Nanobody design against a DPANN toxin-antitoxin repressor

The target is the cytotoxic translational repressor of a toxin-antitoxin stability system from the DPANN group, possibly a single domain of it.

Target sequence: MRIFFTKTSEKQISKLNLRFQDKILKTLEKFEIGEKVDLKKLKGKSDEYRIRVGGYRVILSIKDKDFLVTDVGKRENIYLIFL

Starting nanobody, numbered sequentially along the chain: QVQLVESGGGLVQAGGSLRLSCAVSGRTDNIEGMGWFRQAPGKEREFVAGIRKSVDSTYVADSAKGRFTISRDNAKNSVYLQMDSLKPEDTALYYCAAGESSLRGTLLSEEAYDYWGQGTQVTVSS

Backbone model:
Amino acid sequence: MRIFFTKTSEKQISKLNLRFQDKILKTLEKFEIGEKVDLKKLKGKSDEYRIRVGGYRVILSIKDKDFLVTDVGKRENIYLIFL
Amino acid sequence: QVQLVESGGGLVQAGGSLRLSCAVSGRTDNIEGMGWFRQAPGKEREFVAGIRKSVDSTYVADSAKGRFTISRDNAKNSVYLQMDSLKPEDTALYYCAAGESSLRGTLLSEEAYDYWGQGTQVTVSS
């Protein structure tokens, strides 16, 4: 299983300070090898998930057994993206 | 534009130690992620350890956790893999890799690395 990033999510992560970028990436590395993370399946859309990293949310979708990170943001901003 | 040269491989008995070095040269200003991968005969190349330079954040694969340590020396433009408590299953060709500041993957992803060394052989006898 591999993790990829959309241009949108790359831009969102790159705007965070380096410590938060590292925290998000470390959590994704844990997820990549099957370690437990704060994962939740999103209601209303097939194959979409959310990982919580502190005050940030990471949105992923499944693509051919891999995960695509589509959005990263604070809880408030993620609600807006979802709508 | 970036060259990586591994050294420090060799033959060692189980329980022994080796320190691999990766000398980095060329245009290193944009290098952020550095990693060690290994490939045993007949197997796919696998992640061993990685470091994000800007925050000195490290990640070590579960198979090597507690036994291997990745570090860097900025003054020597080098990255190291200290391997302790070596086992026969650690026998492999070890590659150093470096990636620029881009989010094409995590430290575990080969796609995150733009430059690769030629590899140094580590052989662990029982």

All structures and effects described here are computed predictions of the binding interface, not measurements.

1. The first variant mutates binder valine 55 to serine and glutamate 100 to threonine. Val55, in CDR2, rests against target Leu18, Arg19 and Asp22, while Glu100, in CDR3, has no consistent contact. Predicted binding is greatly reduced, and the starting design remains the template. No reliable bound structure emerges. The lost valine packing is a plausible cause, but this variant alone cannot separate the mutations.

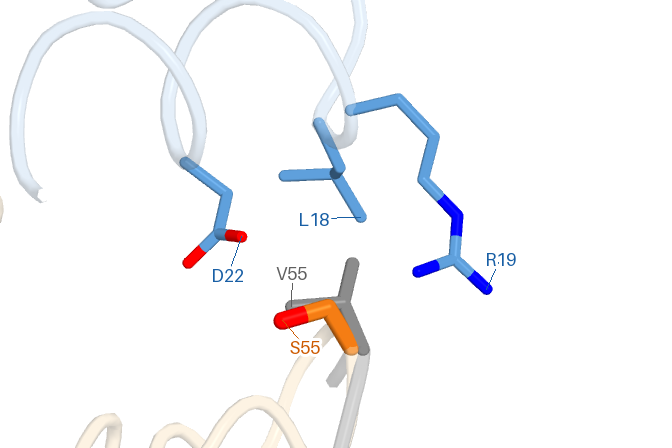
Valine 55 to serine, overlaid on the template's pose near target Leu18, Arg19 and Asp22, with the old side chain gray, the new one orange and target residues blue. These views use one predicted model apiece and draw its polar contacts as dashes; a bond that most other predictions lack is treated as absent in the text.

2. Binder valine 55 to serine is now tested alone, again at the contact with target Leu18, Arg19 and Asp22. The variant ranks far worse and cannot be placed with confidence. This mutation is therefore enough to explain the previous result, leaving the effect of Thr100 unknown. A small hydroxyl side chain is probably a poor substitute for branched hydrocarbon against Leu18.

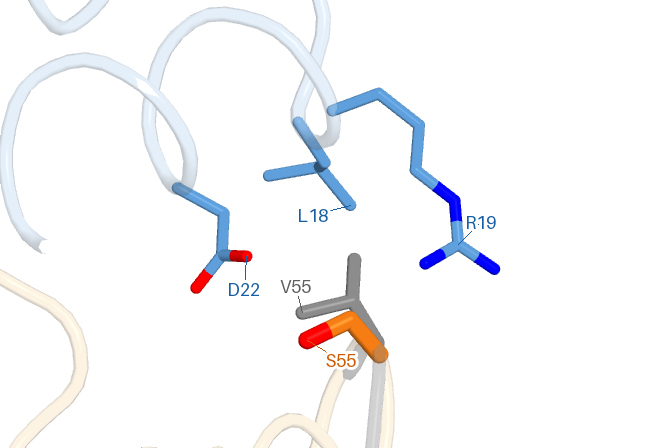
Valine 55 to serine, overlaid on the template's pose beside target Leu18, Arg19 and Asp22.

3. In CDR3, threonine 106 is mutated to serine. The threonine lies against target Glu29 and hydrogen-bonds to Glu32. The mutation is predicted to be strongly deleterious, with no dependable binding mode. Serine keeps the hydroxyl, so the missing methyl group likely matters, either for packing or for orienting that hydroxyl.

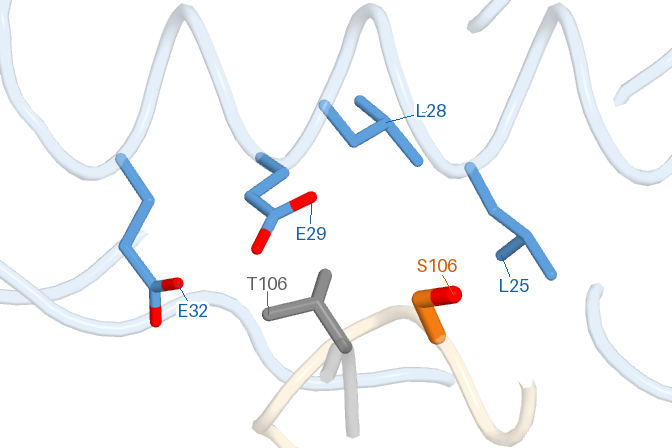
Threonine 106 to serine, with target Leu25, Leu28, Glu29 and Glu32.

4. Binder leucine 103, a CDR3 residue touching target Glu10, Ile13 and Leu25, is mutated to aspartate. Predicted affinity is much lower, and the binder's placement becomes uncertain. A carboxylate here would be costly to strip of water beside Ile13 and Leu25, and Glu10 may repel it as well.

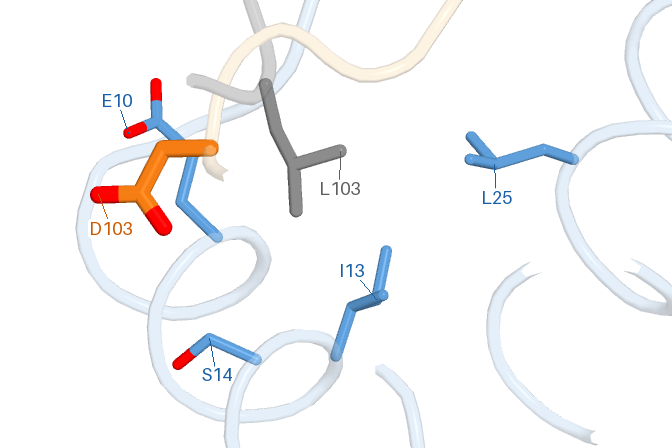
Leucine 103 to aspartate, overlaid on the template's pose near target Glu10, Ile13 and Leu25.

5. The next mutation is tyrosine 59 to tryptophan in CDR2, where the tyrosine ring lies on target Glu29 and Ile33. The calculation favors this variant, which becomes the template. Trp59 keeps those contacts and also reaches target Lys30. The larger ring probably covers more of the helix, whose long charged side chains offer hydrocarbon stems to pack against.

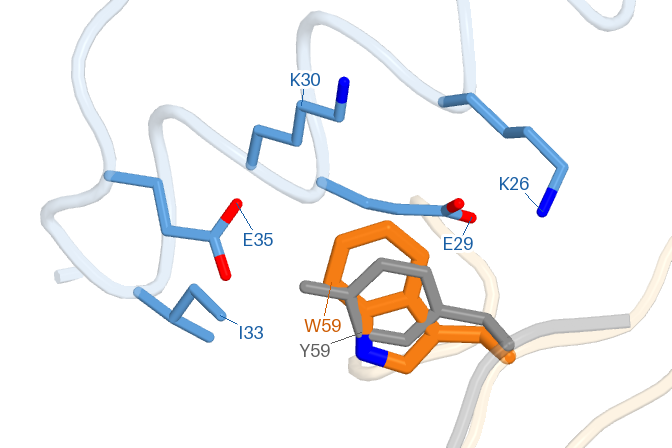
Tyrosine 59 to tryptophan, with target Lys26, Glu29, Lys30 and Ile33.

6. This variant combines binder serine 57 to aspartate with threonine 106 to glutamate. Ser57, in CDR2, hydrogen-bonds to target Asp22 and Lys26, and Thr106 contacts target Glu29 and Glu32. The pair ranks far worse and yields no trustworthy complex. Each mutation brings negative charge toward acidic target residues, so repulsion is likely, although neither can be blamed individually.

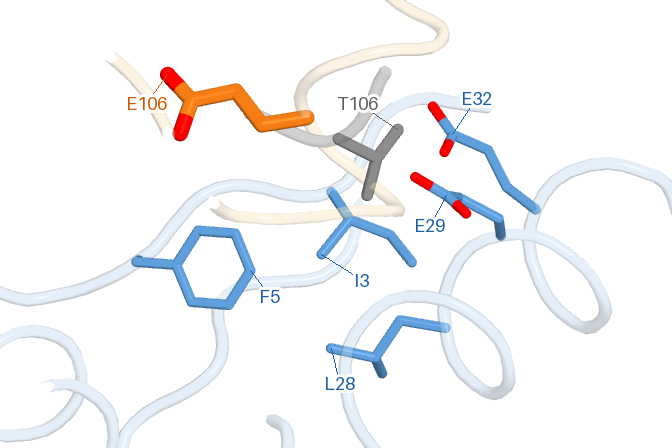
Threonine 106 to glutamate, overlaid on the template's pose near target Ile3, Phe5, Glu29 and Glu32.

7. Binder tryptophan 59 to tyrosine is paired with leucine 103 to histidine. In the template, Trp59 covers target Glu29, Lys30 and Ile33, and Leu103 touches target Phe5, Glu10, Ile13 and Leu25. Predicted binding is sharply reduced, with no well-defined pose. The variant amounts to the starting design plus His103, which points to the histidine as the main cause. Like aspartate, it may be too polar for these largely hydrophobic neighbors.

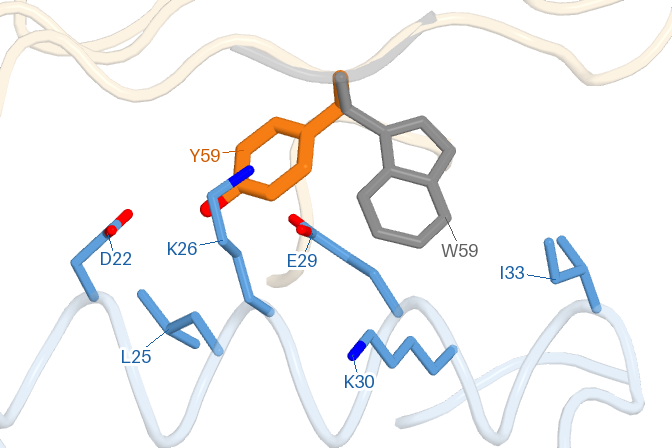
Tryptophan 59 to tyrosine, overlaid on the template's pose near target Lys26, Glu29, Lys30 and Ile33.

8. Serine 54 in CDR2, which only grazes target Leu18, is mutated to aspartate. The calculation strongly disfavors the change and finds no convincing complex. So light a contact does not explain the size of the loss. Charge near Leu18 or a change in loop shape could be responsible.

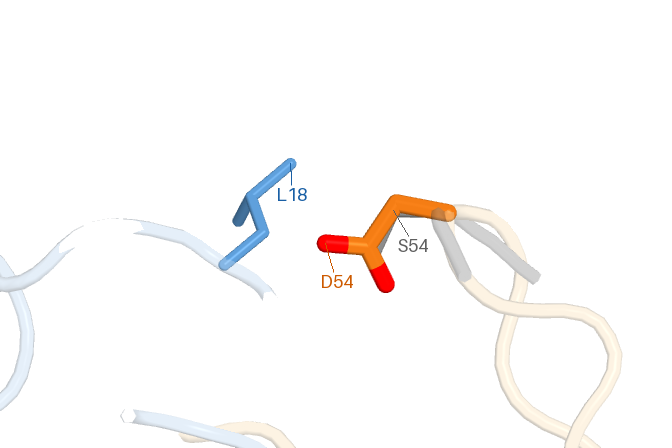
Serine 54 to aspartate, overlaid on the template's pose beside target Leu18.

9. Two CDR3 mutations come together, serine 102 to proline and serine 109 to asparagine. Neither serine makes a consistent contact with the target. Predicted binding is improved, and both mutations enter the template. Pro102 rests on target Glu10, while Asn109 lies against target Arg2 and Phe4 and hydrogen-bonds to the backbone of Ile3. Binder Thr106 gains packing on Glu32, whereas binder Thr58 loses a backbone hydrogen bond to Lys26 and Leu103 loses contact with Phe5 and Glu10. Proline may stiffen the loop while the amide fastens it to the target's first strand, but their shares of the gain are unknown.

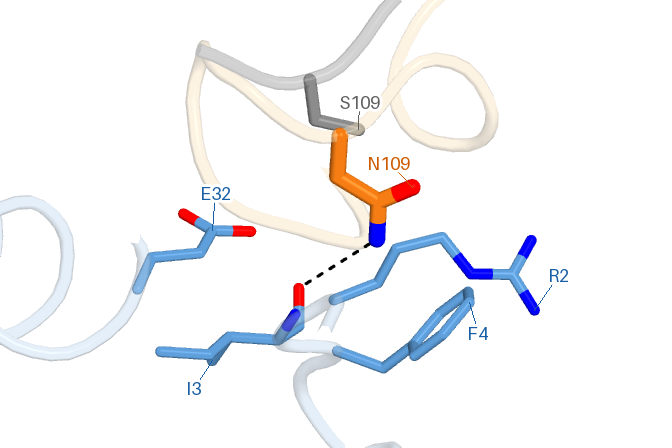
Serine 109 to asparagine, with target Arg2, Ile3, Phe4 and Glu32.

10. In CDR1, glycine 33 is mutated to alanine, at a position with no regular target contact. The variant ranks better and is carried forward. Ala33 does not engage the target either, so contacts offer no explanation. Its methyl group may restrict the backbone or support the neighboring loops.

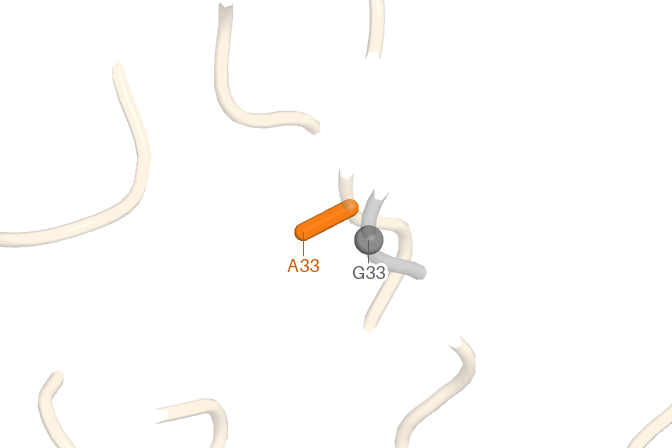
Glycine 33 to alanine, with no target residue close enough to be drawn.

11. Binder serine 57, which now hydrogen-bonds only to target Asp22, is mutated to histidine. Predicted affinity is higher, and His57 joins the template. The imidazole hydrogen-bonds to both Asp22 and Glu29 and lies against Leu25, Lys26 and Glu29. Binder Arg52 moves its salt bridge from target Glu29 to Glu10, and binder Thr106 packing and a Leu107 backbone hydrogen bond at Glu29 are lost. Histidine probably suits the site because it can span acidic residues along the helix while covering the surface between them.

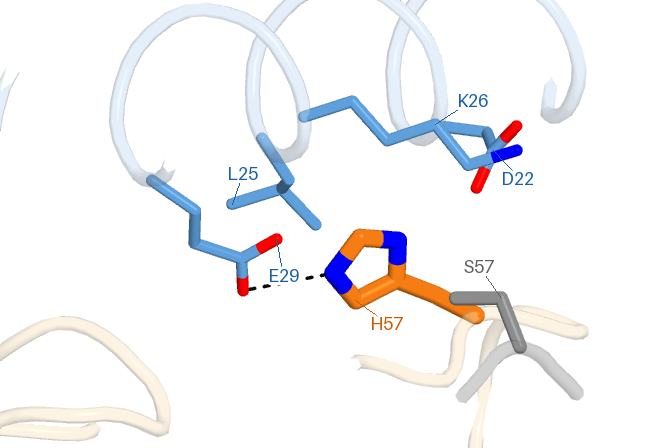
Serine 57 to histidine, with target Asp22, Leu25, Lys26 and Glu29.

12. The next variant mutates CDR3 glycine 105 to proline. The glycine sits in marginal contact with target Ile3, Phe4 and Phe5. This is predicted to be highly deleterious, and no bound arrangement is reliable. The flanking binder residues 104 and 106 pair their backbones with this target strand, and proline's ring probably distorts or crowds that pairing.

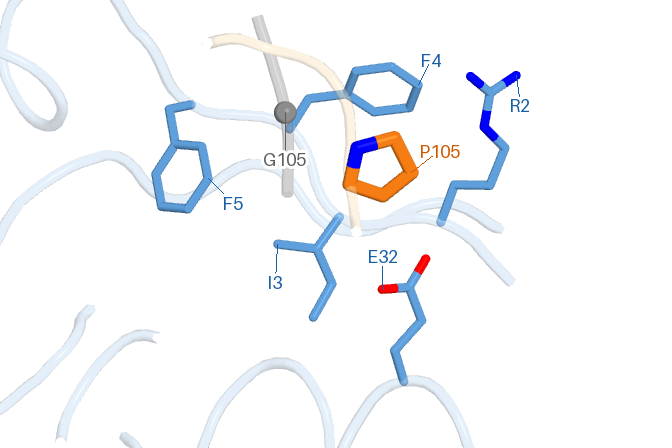
Glycine 105 to proline, with target Ile3, Phe4 and Phe5.

13. Arginine 104 in CDR3 is mutated to leucine. Its contact is a hydrogen bond between its own backbone and that of target Phe5. The variant ranks far worse, leaving the docking unresolved. Leucine could in principle make the same bond, so the contact does not account for the result. The arginine may help shape the loop or complement the acidic residues nearby.

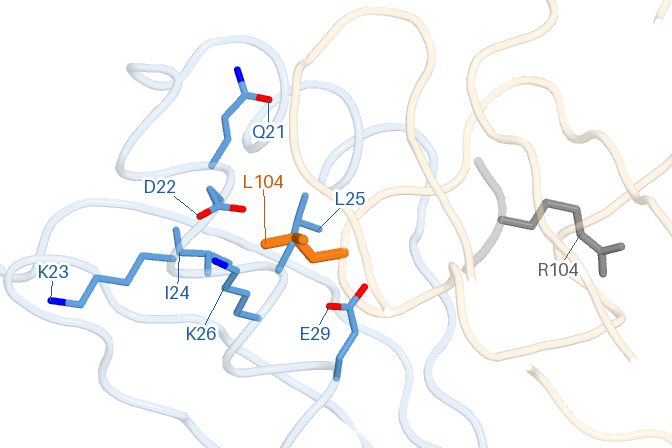
Arginine 104 to leucine, overlaid on the template's pose, with target Asp22, Leu25, Lys26 and Glu29.

14. Binder asparagine 109 to serine restores the starting residue while keeping Pro102. Asn109 touches target Arg2 and Phe4 and bonds to the Ile3 backbone. Predicted affinity is far lower, and the complex is no longer modelled with confidence. Serine is probably too short to make these contacts. The starting design tolerated it, so the interface seems to have come to depend on the asparagine.

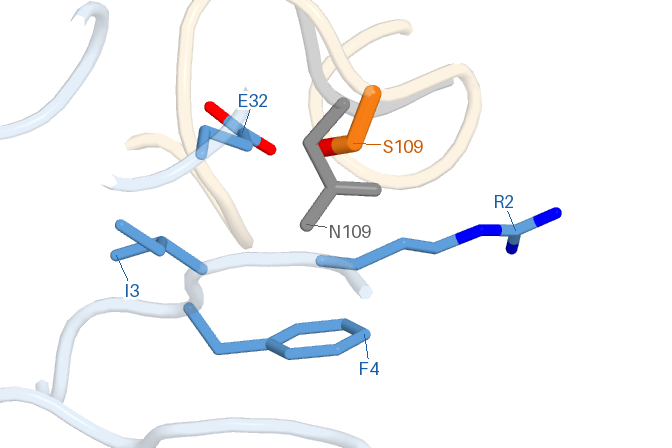
Asparagine 109 to serine, overlaid on the template's pose near target Arg2, Ile3 and Phe4.

15. Glutamate 111 in CDR3, which forms a salt bridge with target Arg2 and leans on Phe4, is mutated to isoleucine. Predicted binding is reduced, and the template keeps Glu111. Ile111 retains the Phe4 contact but cannot pair with Arg2. Binder Asn109 loses its packing on Phe4, and Thr106 gains packing on target Glu29 and Glu32 while losing its backbone bond to Ile3. The salt bridge likely helps hold CDR3 along the strand.

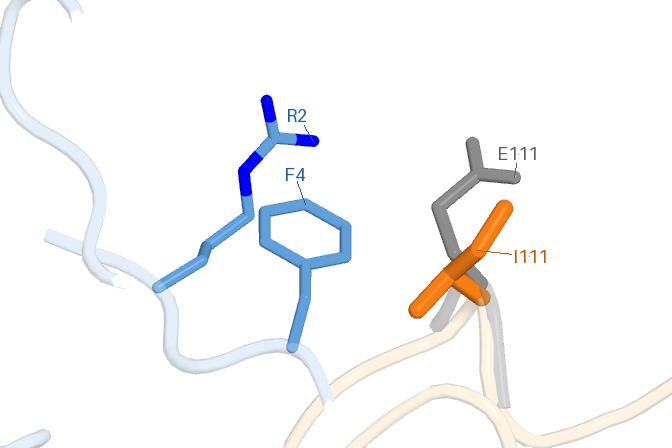
Glutamate 111 to isoleucine, with target Arg2 and Phe4.

16. Binder threonine 106 is mutated to valine. In this template, the threonine pairs its backbone with target Ile3, packs against Ile3 and Phe5, and hydrogen-bonds to Glu32. The variant is heavily disfavored by the calculation, with no credible pose. Valine has nearly the same shape but no hydroxyl to offer Glu32. Together with the serine result, this suggests the site needs both the methyl and the hydroxyl.

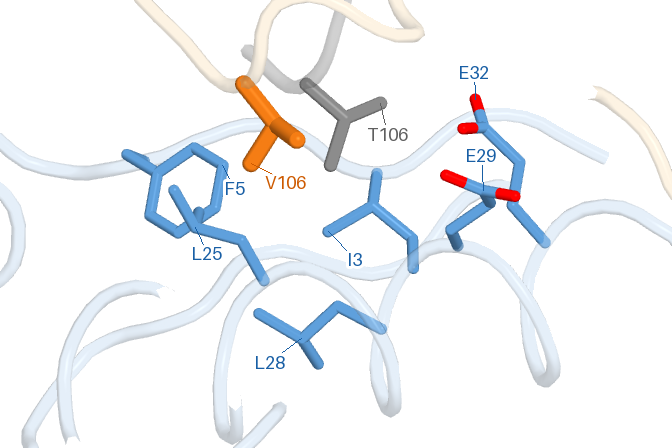
Threonine 106 to valine, with target Ile3, Phe5, Glu29 and Glu32.

17. Arginine 52 in CDR2 is mutated to tyrosine. The arginine forms a salt bridge with target Glu10 and lies across Leu25. The variant ranks far worse. Tyr52 still touches Leu25, but the salt bridge is gone and the binder shifts, taking Val55 off target Leu18 and Pro102 off Glu10. Binder Asp62 also leaves the like-charged target Glu35, evidently without making up the loss. The positive charge probably helps fix the binder's orientation.

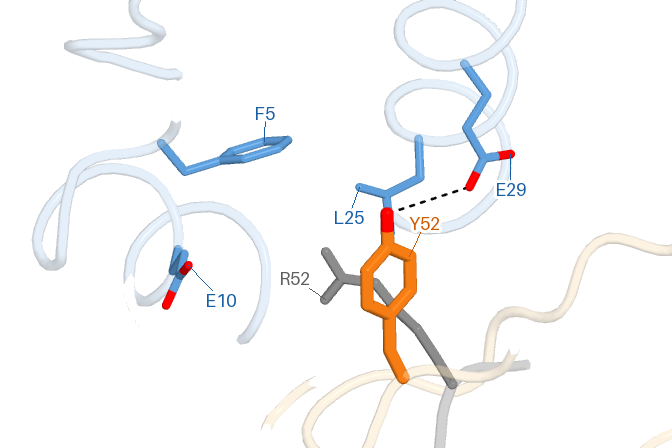
Arginine 52 to tyrosine, with target Phe5, Glu10, Leu25 and Glu29.

The best design is the template reached at variant 11, carrying Ala33, His57, Trp59, Pro102 and Asn109. It ranks far better than the starting design, and its interface is predicted with confidence.

Final sequence: QVQLVESGGGLVQAGGSLRLSCAVSGRTDNIEAMGWFRQAPGKEREFVAGIRKSVDHTWVADSAKGRFTISRDNAKNSVYLQMDSLKPEDTALYYCAAGESPLRGTLLNEEAYDYWGQGTQVTVSS

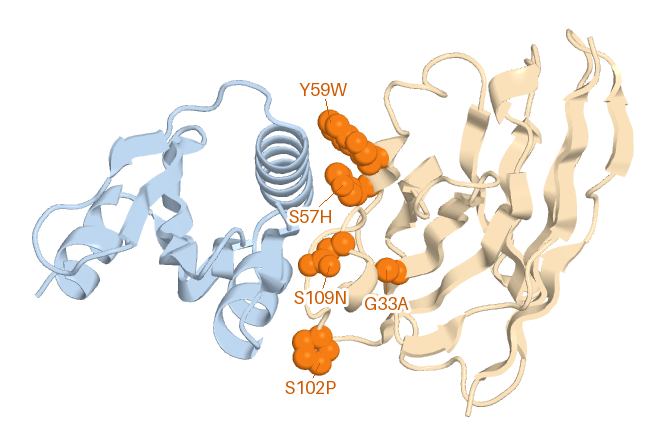
The final complex, with the target pale blue, the binder pale orange and side chains that differ from the start as orange spheres.

The predictions favor a binder that grips both the target's first strand, Arg2 to Phe5, and the helical surface beside it. Along the strand, they favor CDR3 backbone pairing through Arg104 and Thr106, with glycine between them. Position 106 does best as threonine, packing on target Ile3 and Phe5 and bonding to Glu32. An amide at 109 reaches the target's Ile3 backbone, and an acid at 111 pairs with its Arg2.

On the helices, the calculations favor arginine at binder position 52 for target Glu10, a small hydrophobe at 55 for Leu18, histidine at 57 for Asp22 and Glu29, and a large aromatic at 59 over Lys26, Glu29 and Lys30. Binder Pro102, Leu108 and Asn109 add packing, and Ala33 is favored without touching the target. Leucine is preferred at 103, although it is not a steady contact in the final model.

The predictions argue against polar residues at 55 or 103, proline at 105, and removing the charges at 52, 104 or 111. Every variant that adds an acid, at 54, at 103, or at 57 and 106 together, ranks far worse. Binder Asp62 remains close to target Glu35, a possible repulsion that no mutation here tests directly.